The target is a bacterial protein containing a cupin type-2 domain, and the binder is a nanobody (VHH). The site on the target combines a stretch of strand near the N-terminus with neighbouring loop residues and the C-terminal tail.

Target sequence: MDVVDVFEHRGEFFTVLQETTRSQTAVMTIAPGADAGPEERHEADQIIYVVEGEAAVRVGEKEHRARAGSLVTIAAGTRHHVRNTGRTPLFFVTVYAPPEY

Starting nanobody: QVQLVETGGGLVQPGGSLRLSCTASGFTFSNYAMRWVRQAPGKGLEWLSGIGTFDFATTYADSVKGRFTISRDNAKNTLYLQMNSLQPDDTAVYFCAAASKYSTVPLRSVEGLQYWGQGTQVTVSS

Predicted starting complex, target first:
């Protein structure tokens, strides 16, 4: 599917949307006070675009605040953790290059 | 009732080929990323290959890269593993396993897989 409406997937904790041999898109919705899962590392680069809400995003040793409109780059192999620091759902698009899931 | 059923195992001589099939039922196959995993006698589980919900995203363990090819046919609810240049060290029970596109289980993982087949024996011997 070449074009998807990410808002049709708002509320889903995680779903893969699109993929090629070189990249993969997904969305996540994280409840207030929750996180996207334990700290992890991917073999892929990961790009996160925050659509709604706000997050604390730890990349390596540094923690960043990301709100709607923020782009976050996580280079392959870097430990990272994403949590919802707001009072509303955190909704973001993520891209993995190459596909991870 | 969810089922994954592997077929195509058997006895083959070194250097030979086999094609394994894994037929799925009881769930929407196209919503699941699939893996092949094997277990050699007396050993733990070894991840071999994974494929995304579409047949674009494939990945392989170094031990099988270039010899094994994972593929899927979503219209037939079937996952495949083409195995070429088989060696005695490839002797194992081969399982297919699934995790949904809604789960955060990476293609290269053997942990957190939601559904497993019963396995098919592959024996590579003179």
């Amino acid at each position: 599917m070449d074009v998807v409406d990410v808002f049709e997937h708002r509320g889903e904790f995680f779903t893969v949307l699109q993929e090629t041999t070189r990249s993969q898109t997904a969305v996540m919705t994280i409840a207030p006070g929750a996180d996207a899962g334990p700290e992890e590392r991917h073999e892929a680069d990961q790009i996160i675009y925050v659509v709604e809400g706000e997050a604390a995003v730890r990349v390596g040793e540094k923690e960043h605040r990301a709100r709607a409109g923020s782009l976050v780059t996580i280079a392959a192999g870097t430990r990272h953790h994403v949590r919802n620091t707001g009072r509303t759902p955190l909704f973001f698009v993520t891209v993995y290059a190459p596909p991870e899931y | 009732q969810v089922q994954l059923v592997e077929t195509g195992g058997g006895l083959v001589q070194p250097g030979g080929s086999l094609r394994l099939s894994c037929t799925a039922s009881g769930f929407t196959f196209s919503n699941y990323a699939m893996r092949w995993v094997r277990q050699a006698p007396g050993k733990g589980l070894e991840w071999l290959s994974g494929i995304g919900t579409f047949d674009f995203a494939t990945t392989y363990a170094d031990s099988v890269k270039g010899r094994f090819t994972i593929s899927r046919d979503n219209a037939k609810n079937t996952l495949y593993l083409q195995m070429n240049s088989l060696q005695p060290d490839d002797t194992a029970v081969y399982f297919c396993a699934a995790a949904s596109k809604y789960s955060t289980v990476p293609l290269r993982s053997v942990e957190g897989l939601q559904y497993w087949g019963q396995g098919t024996q592959v024996t590579v011997s003179s």

Residues are numbered sequentially along each chain, without an antibody numbering scheme. All structures and effects described here are model predictions, and none has been tested in an experiment.

Two binder loops form the starting interface. In CDR2, Phe54, Phe56 and Ala57 gather around target Glu19. CDR3 meets the target strand from Phe14 to Val16, the tail at Glu100 and Tyr101, and a loop at Glu43. Each design is made from, and compared with, the working design, meaning the best one so far.

## Design 1: T104W

T104W, in CDR3, ranks worse than the starting nanobody. Binder Thr104 rests against target Phe14, whereas the tryptophan variant has no reliably predicted pose. The large indole may be hard to fit in this setting, but there are no new contacts to confirm that. The mutation is dropped.

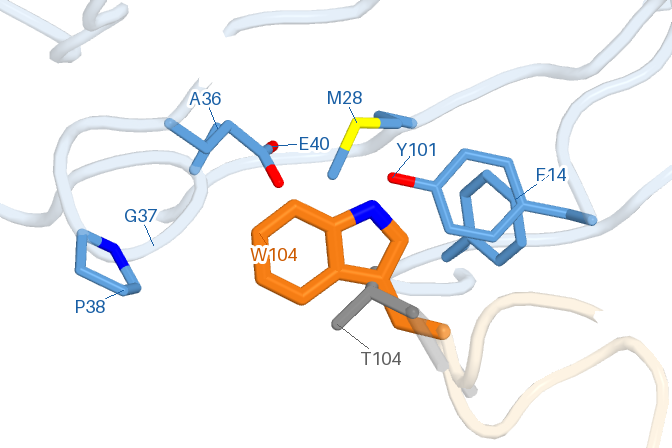
T104W, with the old side chain in gray, the new one in orange, and target residues including Phe14, Met28, Glu40 and Tyr101 in blue. Each close-up shows one of several predicted models, with close polar atoms joined by dashes; the text goes by what most predictions agree on, which may be fewer bonds.

## Design 2: V105F

V105F is predicted to diminish binding sharply, so valine stays. Binder Val105 only grazes target Tyr101, yet with phenylalanine the complex cannot be modelled with confidence. So slight a contact does not explain the loss; one possibility is that valine helps shape CDR3.

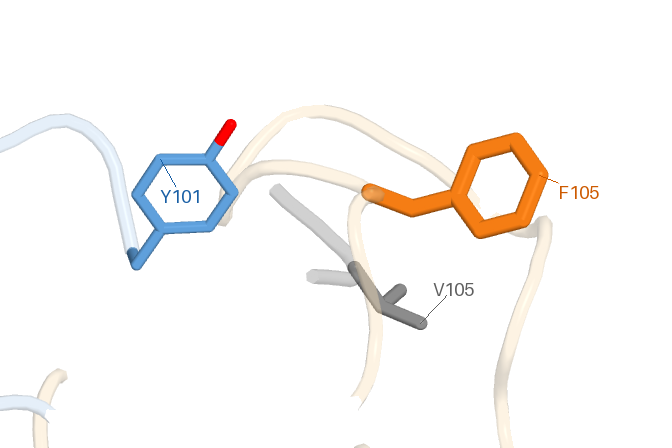
V105F laid onto the earlier design's pose, beside target Tyr101.

## Design 3: Y102I

Y102I ranks far worse and is discarded. Binder Tyr102 lies against Thr15 in the target strand, and the isoleucine variant finds no dependable placement. Isoleucine branches close to the backbone and has less reach, so it may be unable to cover the threonine as the flat ring does.

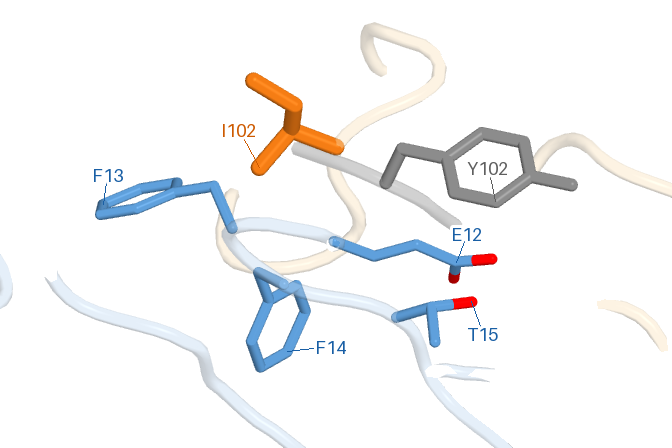
Y102I overlaid on the earlier pose, with target Glu12, Phe13, Phe14 and Thr15.

## Design 4: K101E

K101E is predicted to be very harmful, and the working design is unchanged. Binder Lys101 forms a backbone-to-backbone hydrogen bond with target Val16; with glutamate, the pose becomes uncertain. Glutamate has the same backbone groups, so the cause probably lies in its shorter side chain or its negative charge, a poor match for a site with several acidic residues.

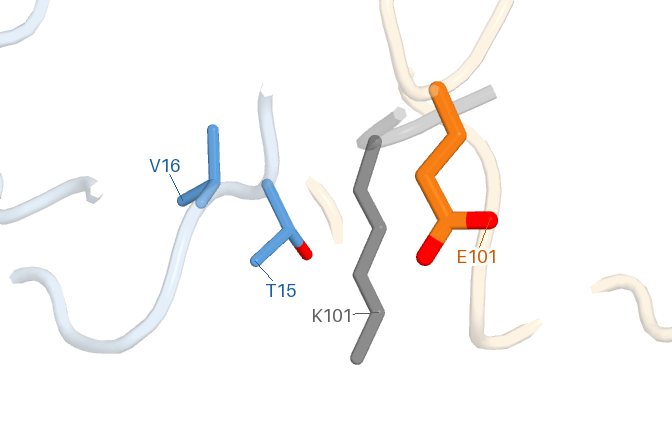
K101E placed on the earlier pose, next to target Thr15 and Val16.

## Design 5: P106R

With P106R the nanobody ranks far worse, so proline is retained. Binder Pro106 sits against target Tyr101, and no trustworthy pose emerges for arginine. Proline pairs well with aromatic rings and restricts its own backbone. A long, flexible, charged replacement plausibly gives up both advantages.

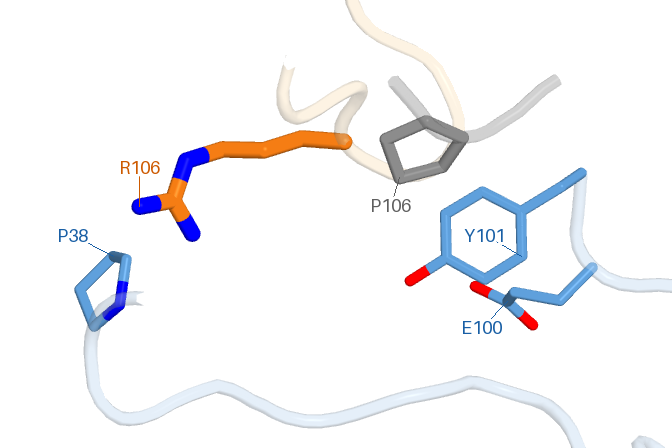
P106R laid onto the earlier pose, with target Pro38, Glu100 and Tyr101.

## Design 6: V105Y

V105Y is predicted to be strongly harmful and is set aside. The marginal contact of binder Val105 with target Tyr101 gives way to an unresolved binding mode. Both aromatic replacements fare badly, with or without a hydroxyl, which suggests that the loop needs a compact residue here.

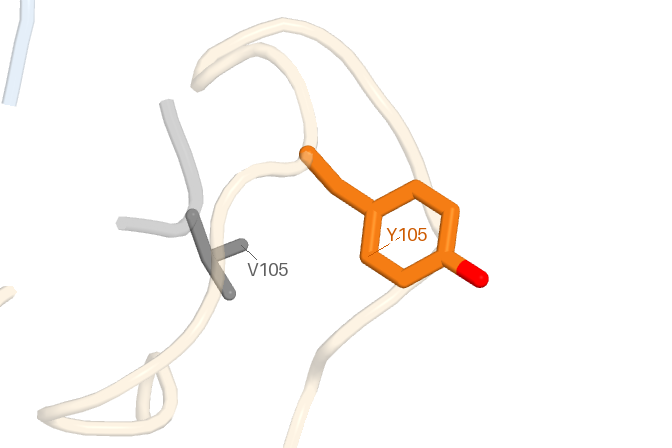
V105Y overlaid on the earlier pose, where no target residue is near enough to be drawn.

## Design 7: S103F

S103F ranks far worse, leaving serine in place. Binder Ser103 just brushes target Phe14 and Tyr101, and the phenylalanine variant cannot be positioned reliably. There may be too little room for a ring, or serine may support the loop's conformation. A lightly contacting residue is not necessarily free to change.

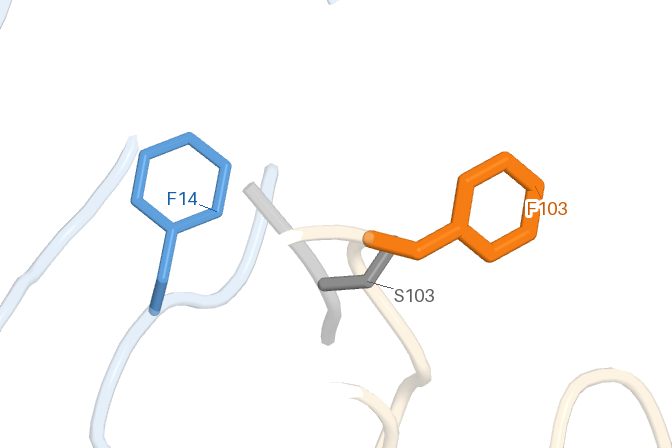
S103F beside target Phe14.

## Design 8: A57K

A57K, in CDR2, is predicted to diminish binding greatly and is not kept. Binder Ala57 hydrogen-bonds through its backbone to target Glu19 and nestles against target Pro99. Lysine yields no convincing pose. Although a positive charge might seem to suit the glutamate, the long side chain probably interferes with the close approach that alanine allows.

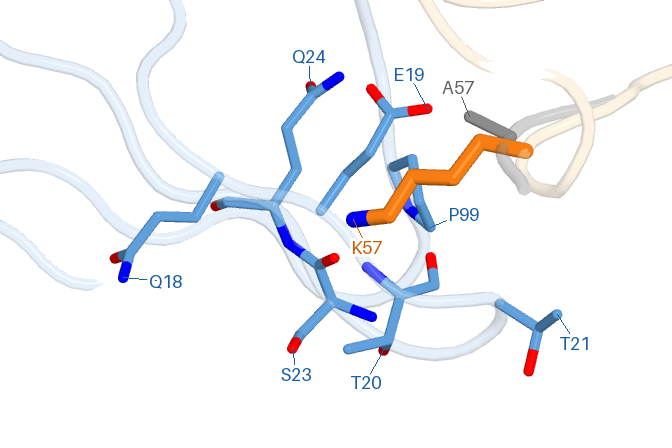
A57K placed on the earlier pose, among target residues including Glu19, Thr20, Thr21 and Pro99.

## Design 9: R108G

R108G ranks worse, so the starting nanobody remains the working design. Binder Arg108, in CDR3, lies against target Glu43 and forms a salt bridge with it. The glycine variant has no well-defined pose. Losing the charge pair is the likely cause, and glycine may also loosen the loop.

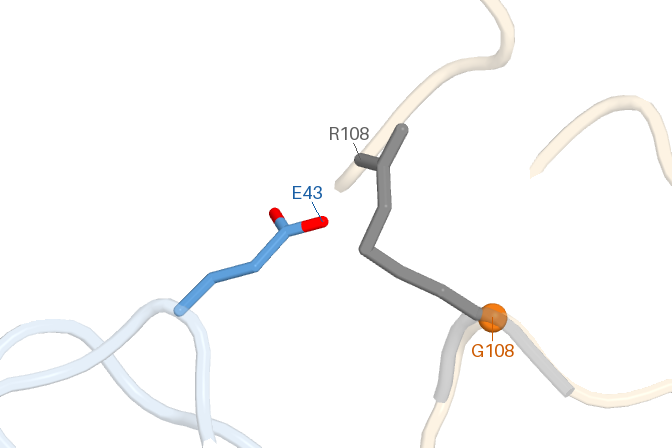
R108G with target Glu43.

## Design 10: K101R

K101R is predicted to boost binding greatly, and this variant becomes the working design. Binder Arg101 keeps the backbone-to-backbone hydrogen bond with target Val16, adds a hydrogen bond to that residue's backbone, and packs against it. Arginine preserves the positive charge while offering longer reach and more hydrogen-bond donors, which probably accounts for the new bond.

Elsewhere, the backbone of binder Phe56 gains a hydrogen bond to target Glu19, while binder Arg108 loses its packing on target Glu43 but keeps the salt bridge. The benefit may therefore extend to how the whole nanobody is seated.

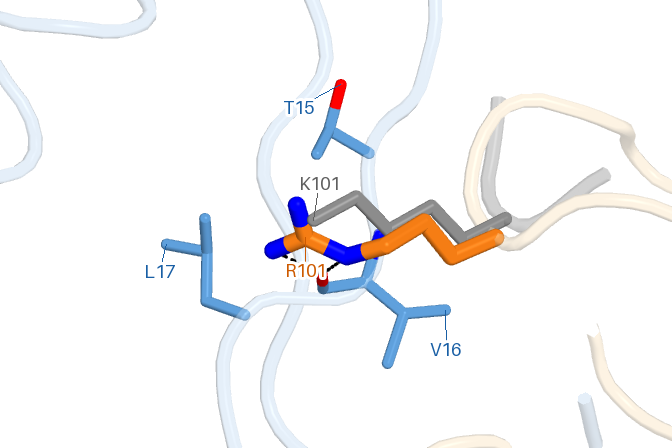
K101R alongside target Thr15, Val16 and Leu17.

## Design 11: Y102Q

Y102Q ranks worse than the new working design and is dropped. Binder Gln102 still touches target Thr15, as tyrosine does, and binder Thr104 gains a contact with target Phe13. The contacts alone do not explain the decline. A rigid aromatic ring may simply make a better packing surface than a flexible amide side chain.

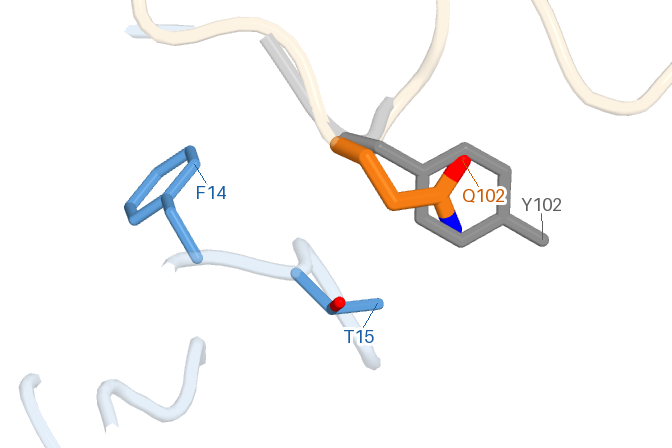
Y102Q with target Phe14 and Thr15.

## Design 12: R101L

R101L is predicted to be very harmful, so arginine stays. The hydrogen bonds and packing between binder Arg101 and target Val16 give way to an uncertain pose. Leucine is hydrophobic, but its side chain has neither charge nor donors. Together with the glutamate result, this points to a preference for a long, positive side chain.

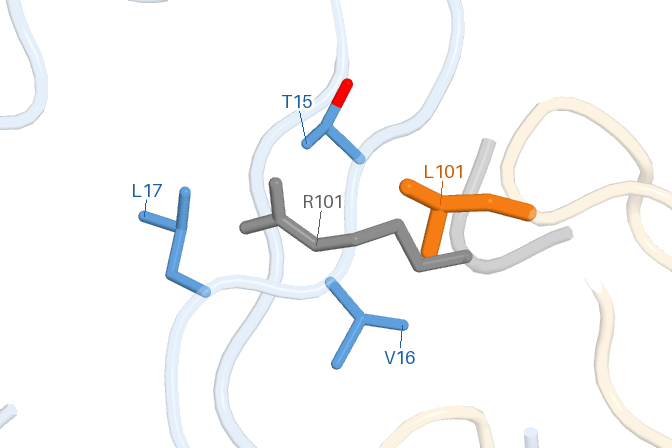
R101L next to target Thr15, Val16 and Leu17.

## Design 13: R108A

The R108A variant ranks far worse and is discarded. Alanine cannot form the salt bridge between binder Arg108 and target Glu43, and no reliable complex is predicted. Since alanine lacks glycine's unusual flexibility, the missing arginine side chain is the simplest explanation for both losses. Their sizes are not directly comparable, because the working designs differ.

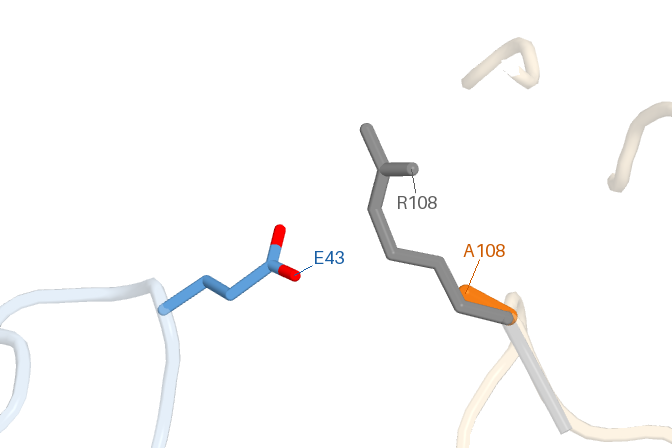
R108A beside target Glu43.

## Design 14: F54L

F54L is predicted to diminish binding, and phenylalanine is retained. In the working design, binder Phe54 spans target Leu17, Gln18 and Glu19, with a hydrogen bond from its backbone to Glu19. Leucine keeps that bond but packs only against the glutamate. Binder Phe56 also loses its backbone bond to target Glu19, although binder Arg108 regains packing on target Glu43. The broad ring seems to cover the strand better and may steady the rest of CDR2.

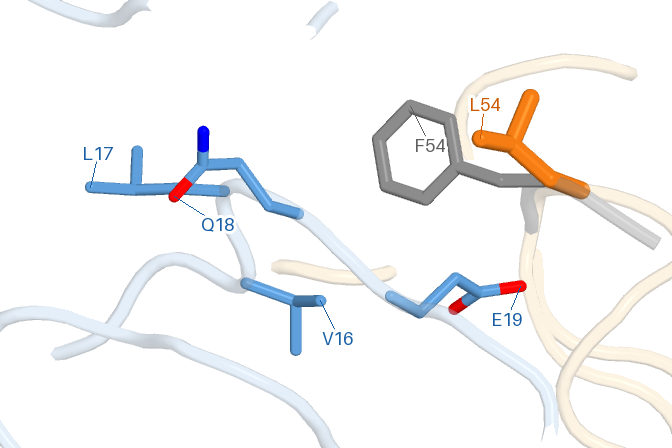
F54L with target Val16, Leu17, Gln18 and Glu19.

## Design 15: D55A

D55A, in CDR2, is predicted to be helpful and joins K101R in the working design. Binder residue 55 hydrogen-bonds through its backbone to target Glu19 both before and after, and binder Arg108 recovers its packing against target Glu43. A reasonable inference is that alanine preserves the bond while removing repulsion between two nearby acidic side chains.

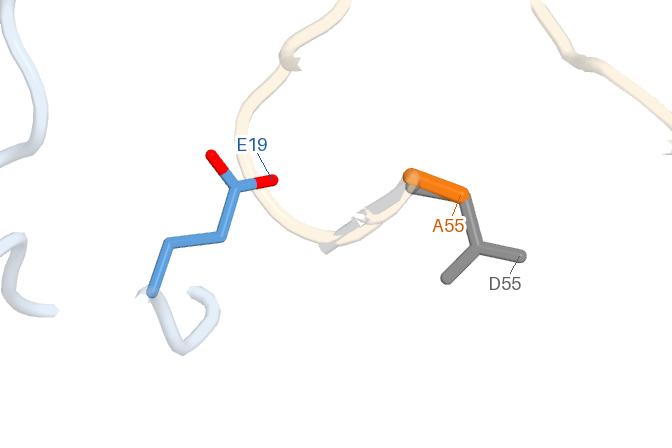
D55A beside target Glu19.

## Design 16: T104P

T104P ranks better and is carried forward. Binder Thr104 packs against target Phe14, whereas Pro104 reaches both Phe13 and Phe14. Proline's nonpolar ring suits these aromatic neighbours, and its restricted backbone may help hold CDR3 in a suitable shape.

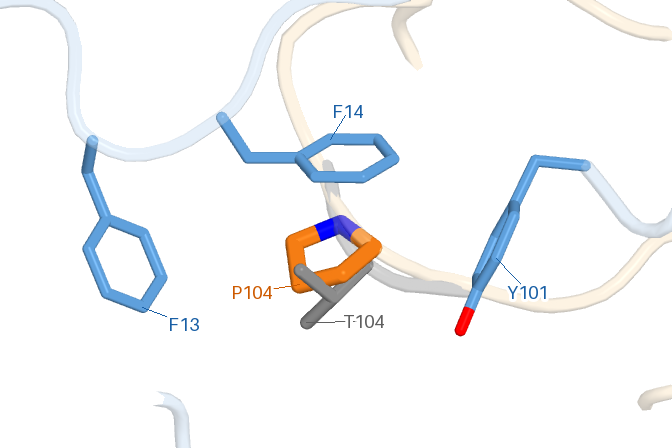
T104P with target Phe13, Phe14 and Tyr101.

## Design 17: P104Y

P104Y is predicted to be harmless, ranking about the same, so the working design keeps proline. Binder Tyr104 retains the contacts with target Phe13 and Phe14, adds packing against target Met28 and Tyr101, and hydrogen-bonds to target Glu40. Meanwhile, binder Arg108 loses its packing on target Glu43.

That loss, or the loss of proline's rigidity, may offset the extra contacts. The result also shows that a large ring can fit here, so tryptophan's poorer showing may reflect its particular shape or the earlier sequence in which it appears.

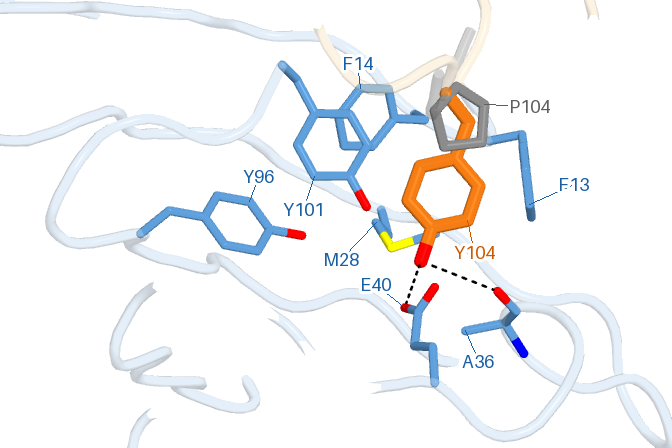
P104Y among target residues including Phe13, Phe14, Met28, Glu40 and Tyr101.

## What the target wants from a binder

The best design overall is Design 16, which carries D55A+K101R+T104P. It ranks far better than the starting nanobody, and its interface is predicted with confidence.

Final nanobody: QVQLVETGGGLVQPGGSLRLSCTASGFTFSNYAMRWVRQAPGKGLEWLSGIGTFAFATTYADSVKGRFTISRDNAKNTLYLQMNSLQPDDTAVYFCAAASRYSPVPLRSVEGLQYWGQGTQVTVSS

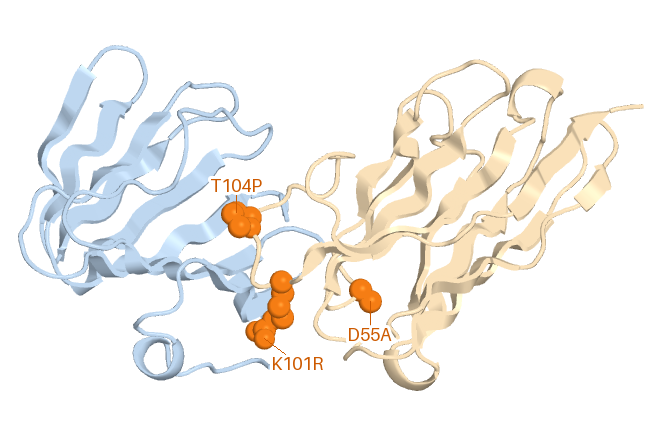
The whole final complex, with the target in pale blue, the binder in pale orange, and the side chains changed by D55A+K101R+T104P as orange spheres.

In CDR2, the predictions favor backbone hydrogen bonds from binder residues 55 to 57 to target Glu19, supported by aromatic packing. Binder Phe54 covers target Leu17 to Glu19, and binder Phe56 covers target Glu19 to Thr21. Alanine is preferred over aspartate at binder position 55, and over lysine at position 57, beside target Pro99.

In CDR3, they favor arginine at two binder positions: 101, to hydrogen-bond with the backbone of target Val16, and 108, to pair with target Glu43. Between these, binder Tyr102 suits target Thr15, and either proline or tyrosine at binder position 104 suits target Phe13 and Phe14. Binder Pro106 and Leu107 hold the target's tail, both packing against Tyr101; the leucine, which is not varied, also makes a backbone-to-backbone bond with target Glu100.

The predictions disfavor aromatic rings at binder positions 103 and 105, long positive side chains at 57 and 106, and the loss of the rings at 54 and 102. They also argue against glutamate or leucine at 101, against shortening Arg108 and, at least in the starting sequence, against tryptophan at 104. Overall, they favor compact residues that let the loops approach closely, with positive charge placed where it has a specific partner.